Q: The target is a bacterial helix-turn-helix domain protein: MEVGEINPWLFQVEPYLGESLSHFLGRFRRANDLTTTGLGKAAGVGGAISRWEKFRFNPPPSRQQLEALAKVVGVDADRLEQMLPPAGVGMNLEPIRLCAACYVESPCHRIEWQFKVTQGCQHHHLSLLSECPNCGARFKVPALWVDGWCQRCFLPFGEMIEHQKRI

The starting design is an 83-residue minibinder: SEKEQSKLFKSLFIERLEEAKQMAKDNGDDDMADLTQDVITLLSGDLTREEFVDIVKNNPDVIRVRQQRREYEREARRRGYLQ

Modelled complex:
Amino acid sequence: MEVGEINPWLFQVEPYLGESLSHFLGRFRRANDLTTTGLGKAAGVGGAISRWEKFRFNPPPSRQQLEALAKVVGVDADRLEQMLPPAGVGMNLEPIRLCAACYVESPCHRIEWQFKVTQGCQHHHLSLLSECPNCGARFKVPALWVDGWCQRCFLPFGEMIEHQKRI
Amino acid sequence: SEKEQSKLFKSLFIERLEEAKQMAKDNGDDDMADLTQDVITLLSGDLTREEFVDIVKNNPDVIRVRQQRREYEREARRRGYLQ
């Protein structure tokens, strides 16, 4: 299979612009009824899928690992690399942060929300939420974001926009 | 190899269907468990790769089984059984 070709055994999932690898891998696994172990085995990267979904990029995915994943998910390795933090960028693994306004426009977690230098949403000039404004629950890792709502009280992320502050 | 890859993906998919069948049983949905078993039986038969893939992607019963599994998983997360 050449890079960019659809794997005939699998459903295609197209990444969103700016989407984090964690969120993309979760969406891909659910579309294809795969566990993290199943995808790791299929791509030949073993336990790396679980680590990458949790933003554990030290060490970063190797080029060979990205190319192996690309063949399985049908997305160019260069495109997958765009879902990773740039080299040298400090990351906060927790809390998971969210711009609800962005989520309404493009329902994905964006990698820049986890950068230490990110002060807020640069697209909407709004603060990032780190917890559900209704119940206080912290957001789960984006690989687990199934329906775009608070996992505790089920407030949709789109209804959280009014709780973001202008910055 | 292509032969090894085909064996892997077929086994992964059937394994997930066996889990879906068990989820239906755990939820008391005997009709869905029976439907899931019918799908497992169909996909375990002597199929070419193309036939297998076509059934997985387009068969209405497979689509229904997969959708119901997602609903069971969503419900399990709500109740705290699954992350």

How does it sit?

A: All structures and outcomes here are computed predictions, not measurements. Binder helices 1 and 3 surround the target loop from P8 to F11, especially W9. Helix 4 pairs arginines with target D33 and D147 and reaches target W149 and F154. This design is the first template, the running best on which each trial builds.

Q: Could the substitutions F9Q/F13W boost binding?

A: No, they likely reduce it sharply. Binder F9 lies against target N7, W9, L10 and A42, while binder F13 grazes target D33. The variant cannot be placed reliably, and this trial cannot separate the two substitutions.

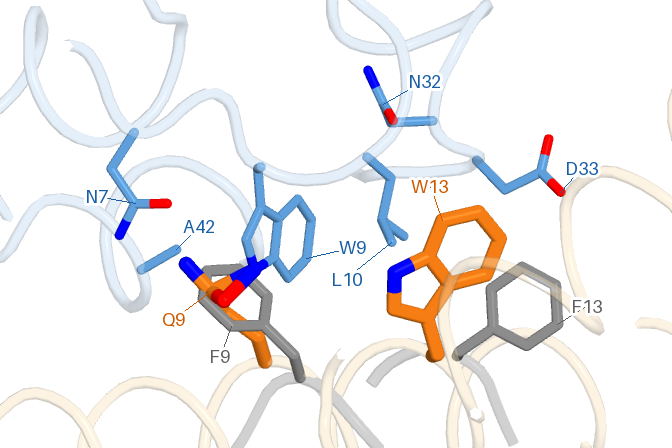
F9Q/F13W beside target W9, L10, D33 and A42, with old side chains gray, new ones orange and target residues blue. These views use one predicted model apiece and draw its polar contacts as dashes; the discussion ignores those that don't recur across predictions.

Q: Is Q83Y an upgrade?

A: No, a predicted downgrade. The binder's terminal glutamine brushes target K140 and L144, and tyrosine brushes only K140. Such faint contacts explain little.

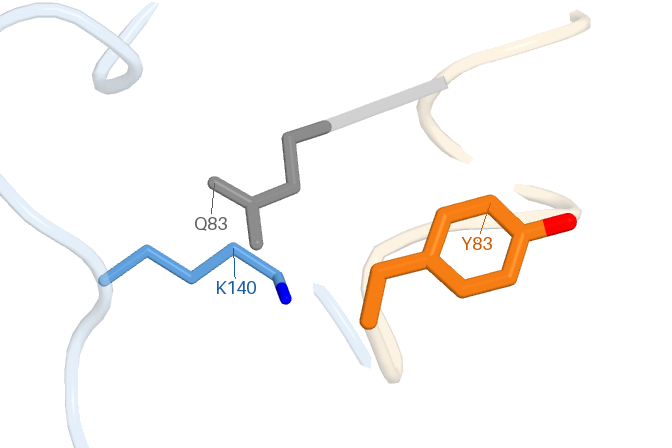
Q83Y near target K140, with the old binder laid onto the new pose.

Q: If R70D were made, would binding suffer?

A: Yes, predicted binding would suffer badly. R70, in binder helix 4, hydrogen-bonds to the backbone of target R30 and forms a salt bridge with target D33. Aspartate yields no dependable pose, plausibly because it is too short for that bond and repels D33.

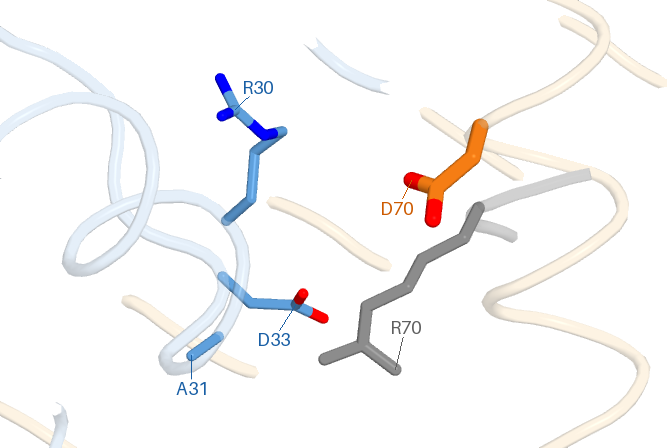
R70D with target R30, A31 and D33.

Q: Does F9Q/R78L leave binding unchanged?

A: No, modelled binding goes far down. In the template, binder F9 covers target W9 and L10, and binder R78 rests on target F154. The variant's placement is uncertain. F9Q is again a suspect, but is not isolated.

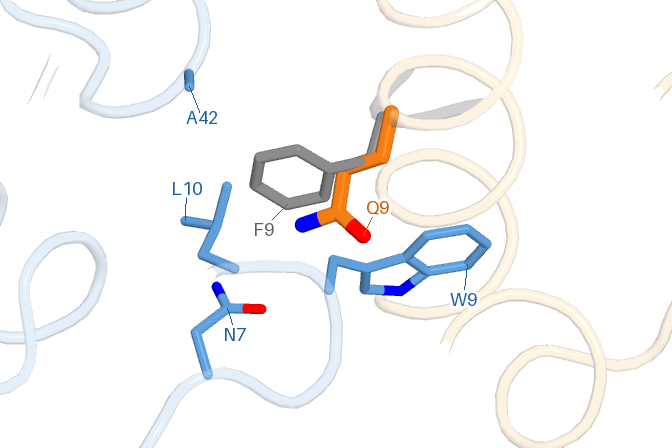
F9Q with target N7, W9, L10 and A42, the variant laid onto the template's pose.

Q: Could R69K strengthen binding?

A: Yes, it likely strengthens it greatly, and this becomes the template. Neither side chain at this helix 4 position touches the target steadily. Elsewhere, binder Q5 gains target W9 and binder R78 gains target W149, while binder R16 loses its hydrogen bond to target D33. The benefit may be indirect, as the contacts offer no clear cause.

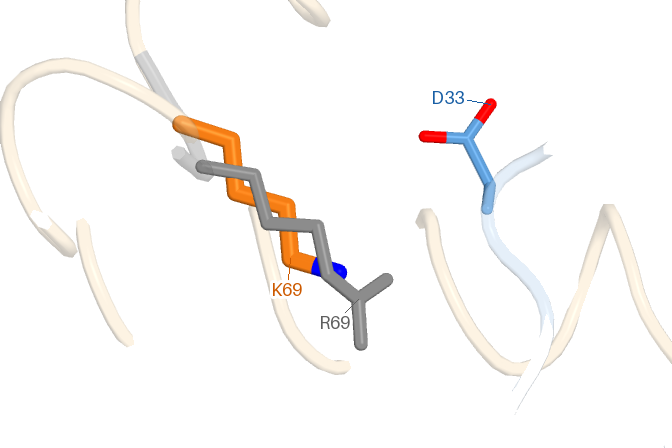
R69K with target D33.

Q: Is F9Q/N59D an upgrade?

A: No, a computed downgrade. Binder Q9 keeps target W9 but lets go of L10 and A42, while binder loop position 59 has no steady contact either way. Polar glutamine probably suits this nonpolar patch poorly, though N59D may contribute.

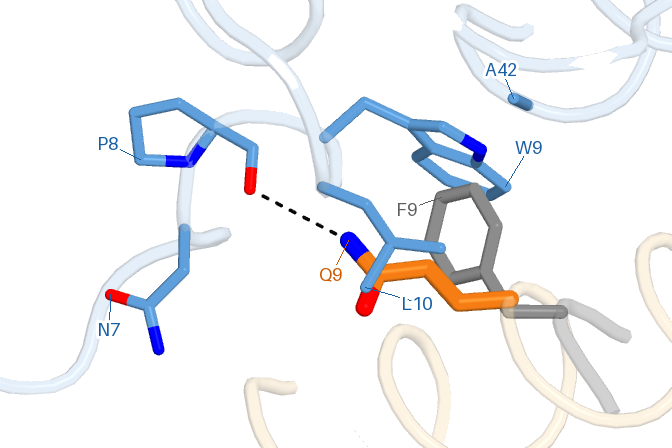
F9Q with target W9, L10 and A42.

Q: Would binding suffer with Q83Y on this template?

A: Yes, it is predicted to suffer. Binder Q83 now rests against target L144, whereas tyrosine finds no lasting partner. The bulkier ring may fit poorly there.

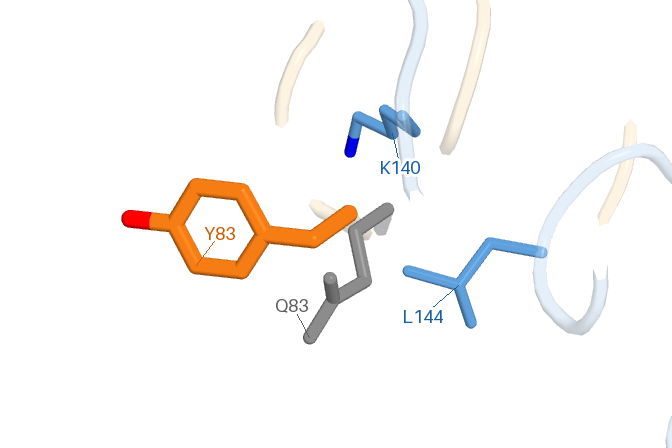
Q83Y with target K140 and L144.

Q: Does F13M/R66K leave binding unchanged?

A: No, predicted binding falls steeply, with no reliable pose. Binder F13 only skims target D33, but R66 in helix 4 lies against target F11, hydrogen-bonds to the A31 backbone and pairs with D33. Lysine keeps the charge but may be unable to do all three jobs. F13M could share the blame.

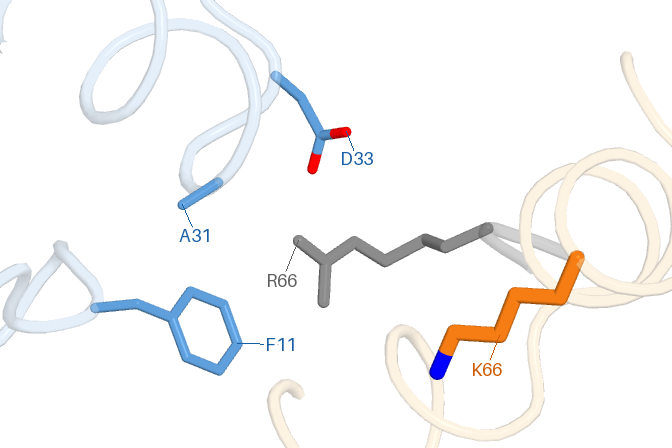
R66K with target F11, A31 and D33, the variant laid onto the template's pose.

Q: Could F13W alone boost binding?

A: Yes, it likely does, and it joins the template. Where phenylalanine hardly reaches target D33, tryptophan extends from helix 1 to target L10, F11, N32 and D33 and hydrogen-bonds to the backbone of target W9. Its larger ring and NH donor plausibly explain the gain. That points to F9Q in the F9Q/F13W loss, although the templates differ.

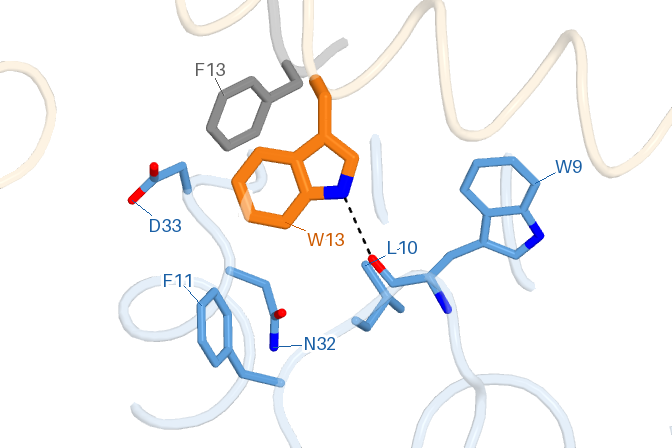
F13W with target W9, L10, F11, N32 and D33.

Q: Is R66S/R77S an upgrade?

A: No, a large predicted downgrade. Binder position 66 loses target F11, A31 and D33, and position 77 loses target V146 and the D147 salt bridge. Short, neutral serines apparently cannot serve these acidic sites, and a new bridge from binder K69 to target D33 does not make up for them.

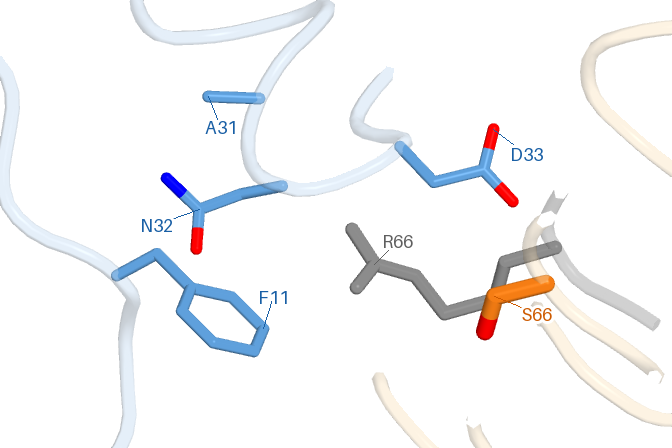
R66S with target F11, A31, N32 and D33.

Q: If L8I/F9I were made, would binding suffer?

A: No, it is expected to hold steady, and the template stays. In helix 1, I8 keeps target K41 and A42, while I9 keeps target W9 and L10 but loses A42. Binder Q5 and S6 gain hydrogen bonds to target A42 and W9, respectively. A nonpolar side chain without a ring seems adequate at position 9, at least in this pair.

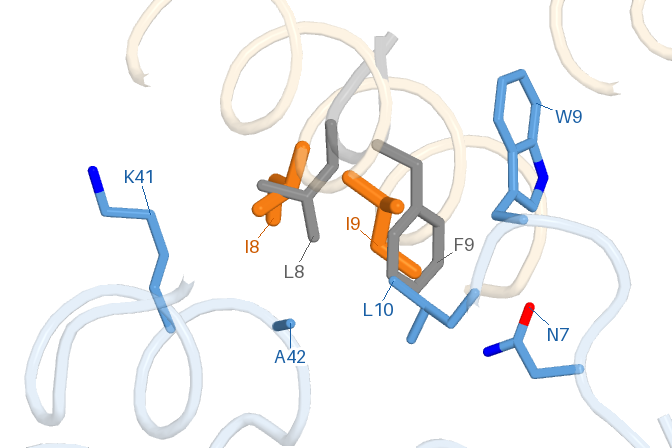
L8I/F9I with target W9, L10, K41 and A42.

Q: Does K57R leave binding unchanged?

A: No, computed binding goes down. Arginine in helix 3 preserves lysine's hydrogen bonds to the backbone of target P8 and L10 and its contact with F11, but no longer nestles against L10. Binder W13 also loses target L10, and binder R74 its bridge to target D147. The broader tip may unsettle the fit.

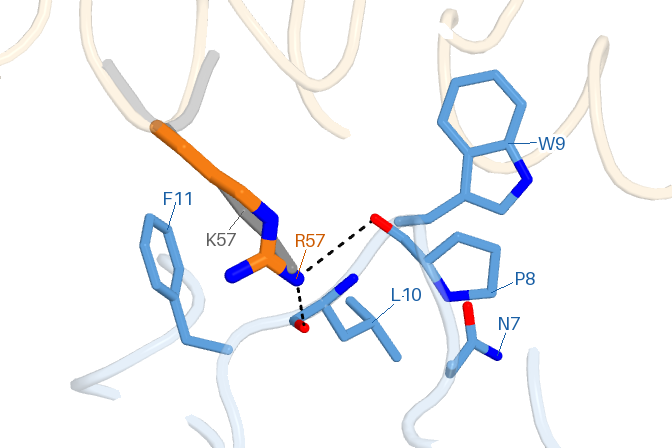
K57R with target P8, L10 and F11.

Q: Could R78K/Y81E boost binding?

A: Yes, it likely does, and both enter the template. In helix 4, K78 touches target W149 and F154, where the outgoing arginine touches only F154. Binder loop position 81 has no steady contact before or after. Lysine may fit the aromatic pair better, but neither substitution can be credited alone.

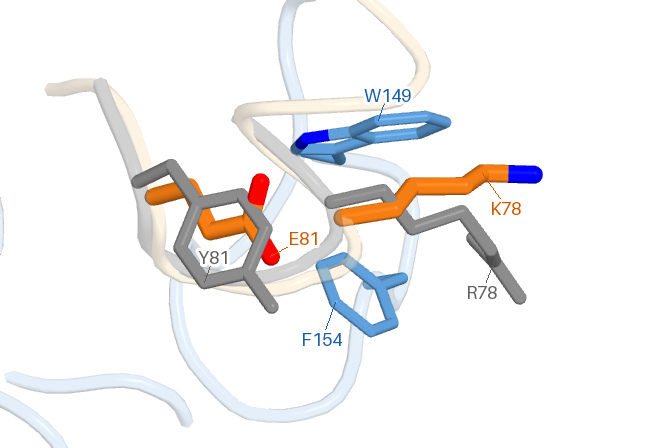
R78K/Y81E with target W149 and F154.

Q: Is F52L an upgrade?

A: No, a modelled downgrade. Both helix 3 side chains meet target W9, but with leucine, binder W13 trades its hydrogen bond to that residue for simple packing. Binder K10 also loses target W9, and binder L12 loses target L34. The phenyl ring may help keep this cluster aligned.

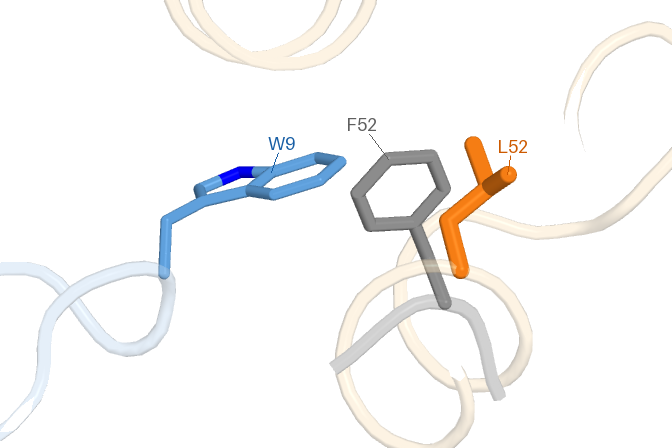
F52L with target W9.

Q: If R49F were made, would binding suffer?

A: Yes, predicted binding would suffer. Either residue in helix 3 lies against target P8 and W9, so the contacts leave the loss unexplained.

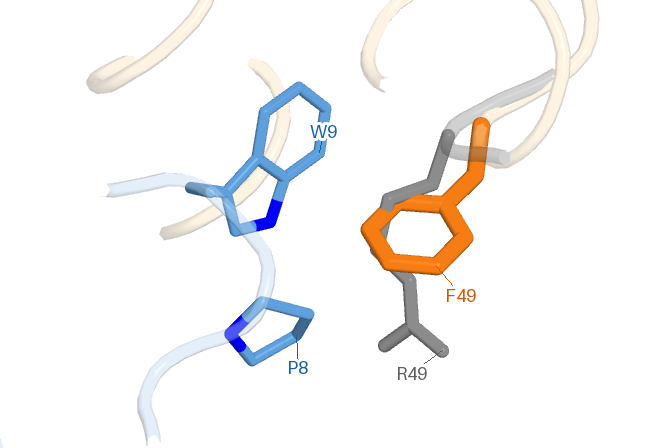
R49F with target P8 and W9.

Q: Does K57L leave binding unchanged?

A: No, modelled binding drops sharply, and no trustworthy pose emerges. Binder K57 lies along target L10 and F11 and hydrogen-bonds to the L10 backbone. Leucine's side chain cannot donate that bond. Since arginine also falls short, both shape and bonding probably matter.

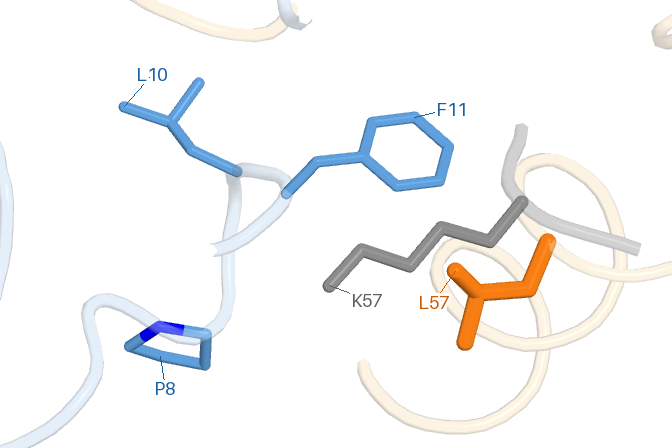
K57L with target P8, L10 and F11, the variant laid onto the template's pose.

Q: Could L8I/R66Y boost binding?

A: No, it likely reduces it greatly. Binder I8 keeps target A42 but loses K41. Binder Y66 merely touches target D33, giving up the salt bridge, the A31 hydrogen bond and the F11 contact. Binder R70 loses its bond to target R30, and binder E73 comes near the like-charged target D33. As L8I is tolerated alongside F9I, R66Y is the likelier cause.

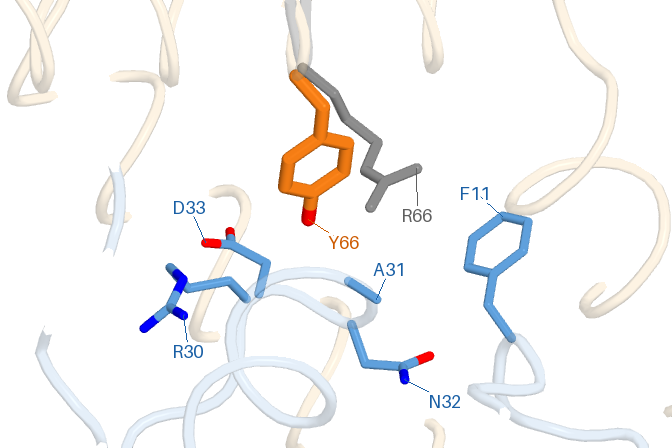
R66Y with target F11, R30, A31 and D33.

Q: Which design comes out best?

A: The one carrying F13W/R69K/R78K/Y81E, with a confidently modelled interface and far better predicted binding than the start: SEKEQSKLFKSLWIERLEEAKQMAKDNGDDDMADLTQDVITLLSGDLTREEFVDIVKNNPDVIRVRQQKREYEREARKRGELQ

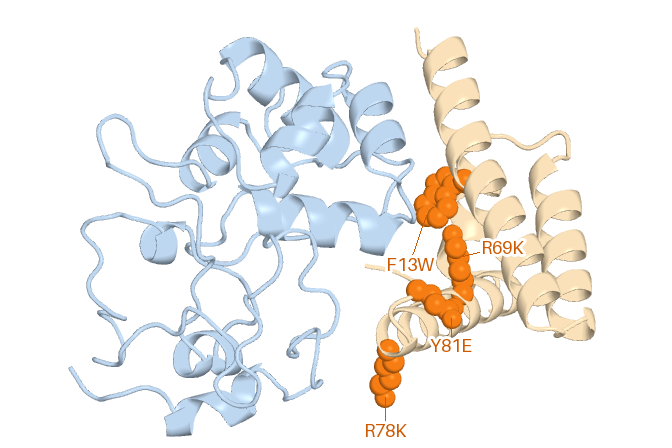
The final complex, with the target pale blue, the binder pale orange and side chains that differ from the start as orange spheres.

Q: What does this target want from a binder?

A: The predictions favor enclosing the target's P8 to F11 loop with a nonpolar residue at binder position 9, tryptophan at 13, arginine at 49, phenylalanine at 52 and lysine at 57, with W13 and K57 bonding to the loop's backbone. Along helix 4, they favor arginines at 66 and 70 for target D33, and the best model also pairs binder R74 and R77 with target D147. Binder K78, tested only with E81, sits against target W149 and F154, and binder Q83 against target L144. Lysine is preferred at binder position 69 despite making no steady contact.

They argue against glutamine at binder position 9, tyrosine at 83, acidic residues facing target D33, and treating lysine and arginine as interchangeable.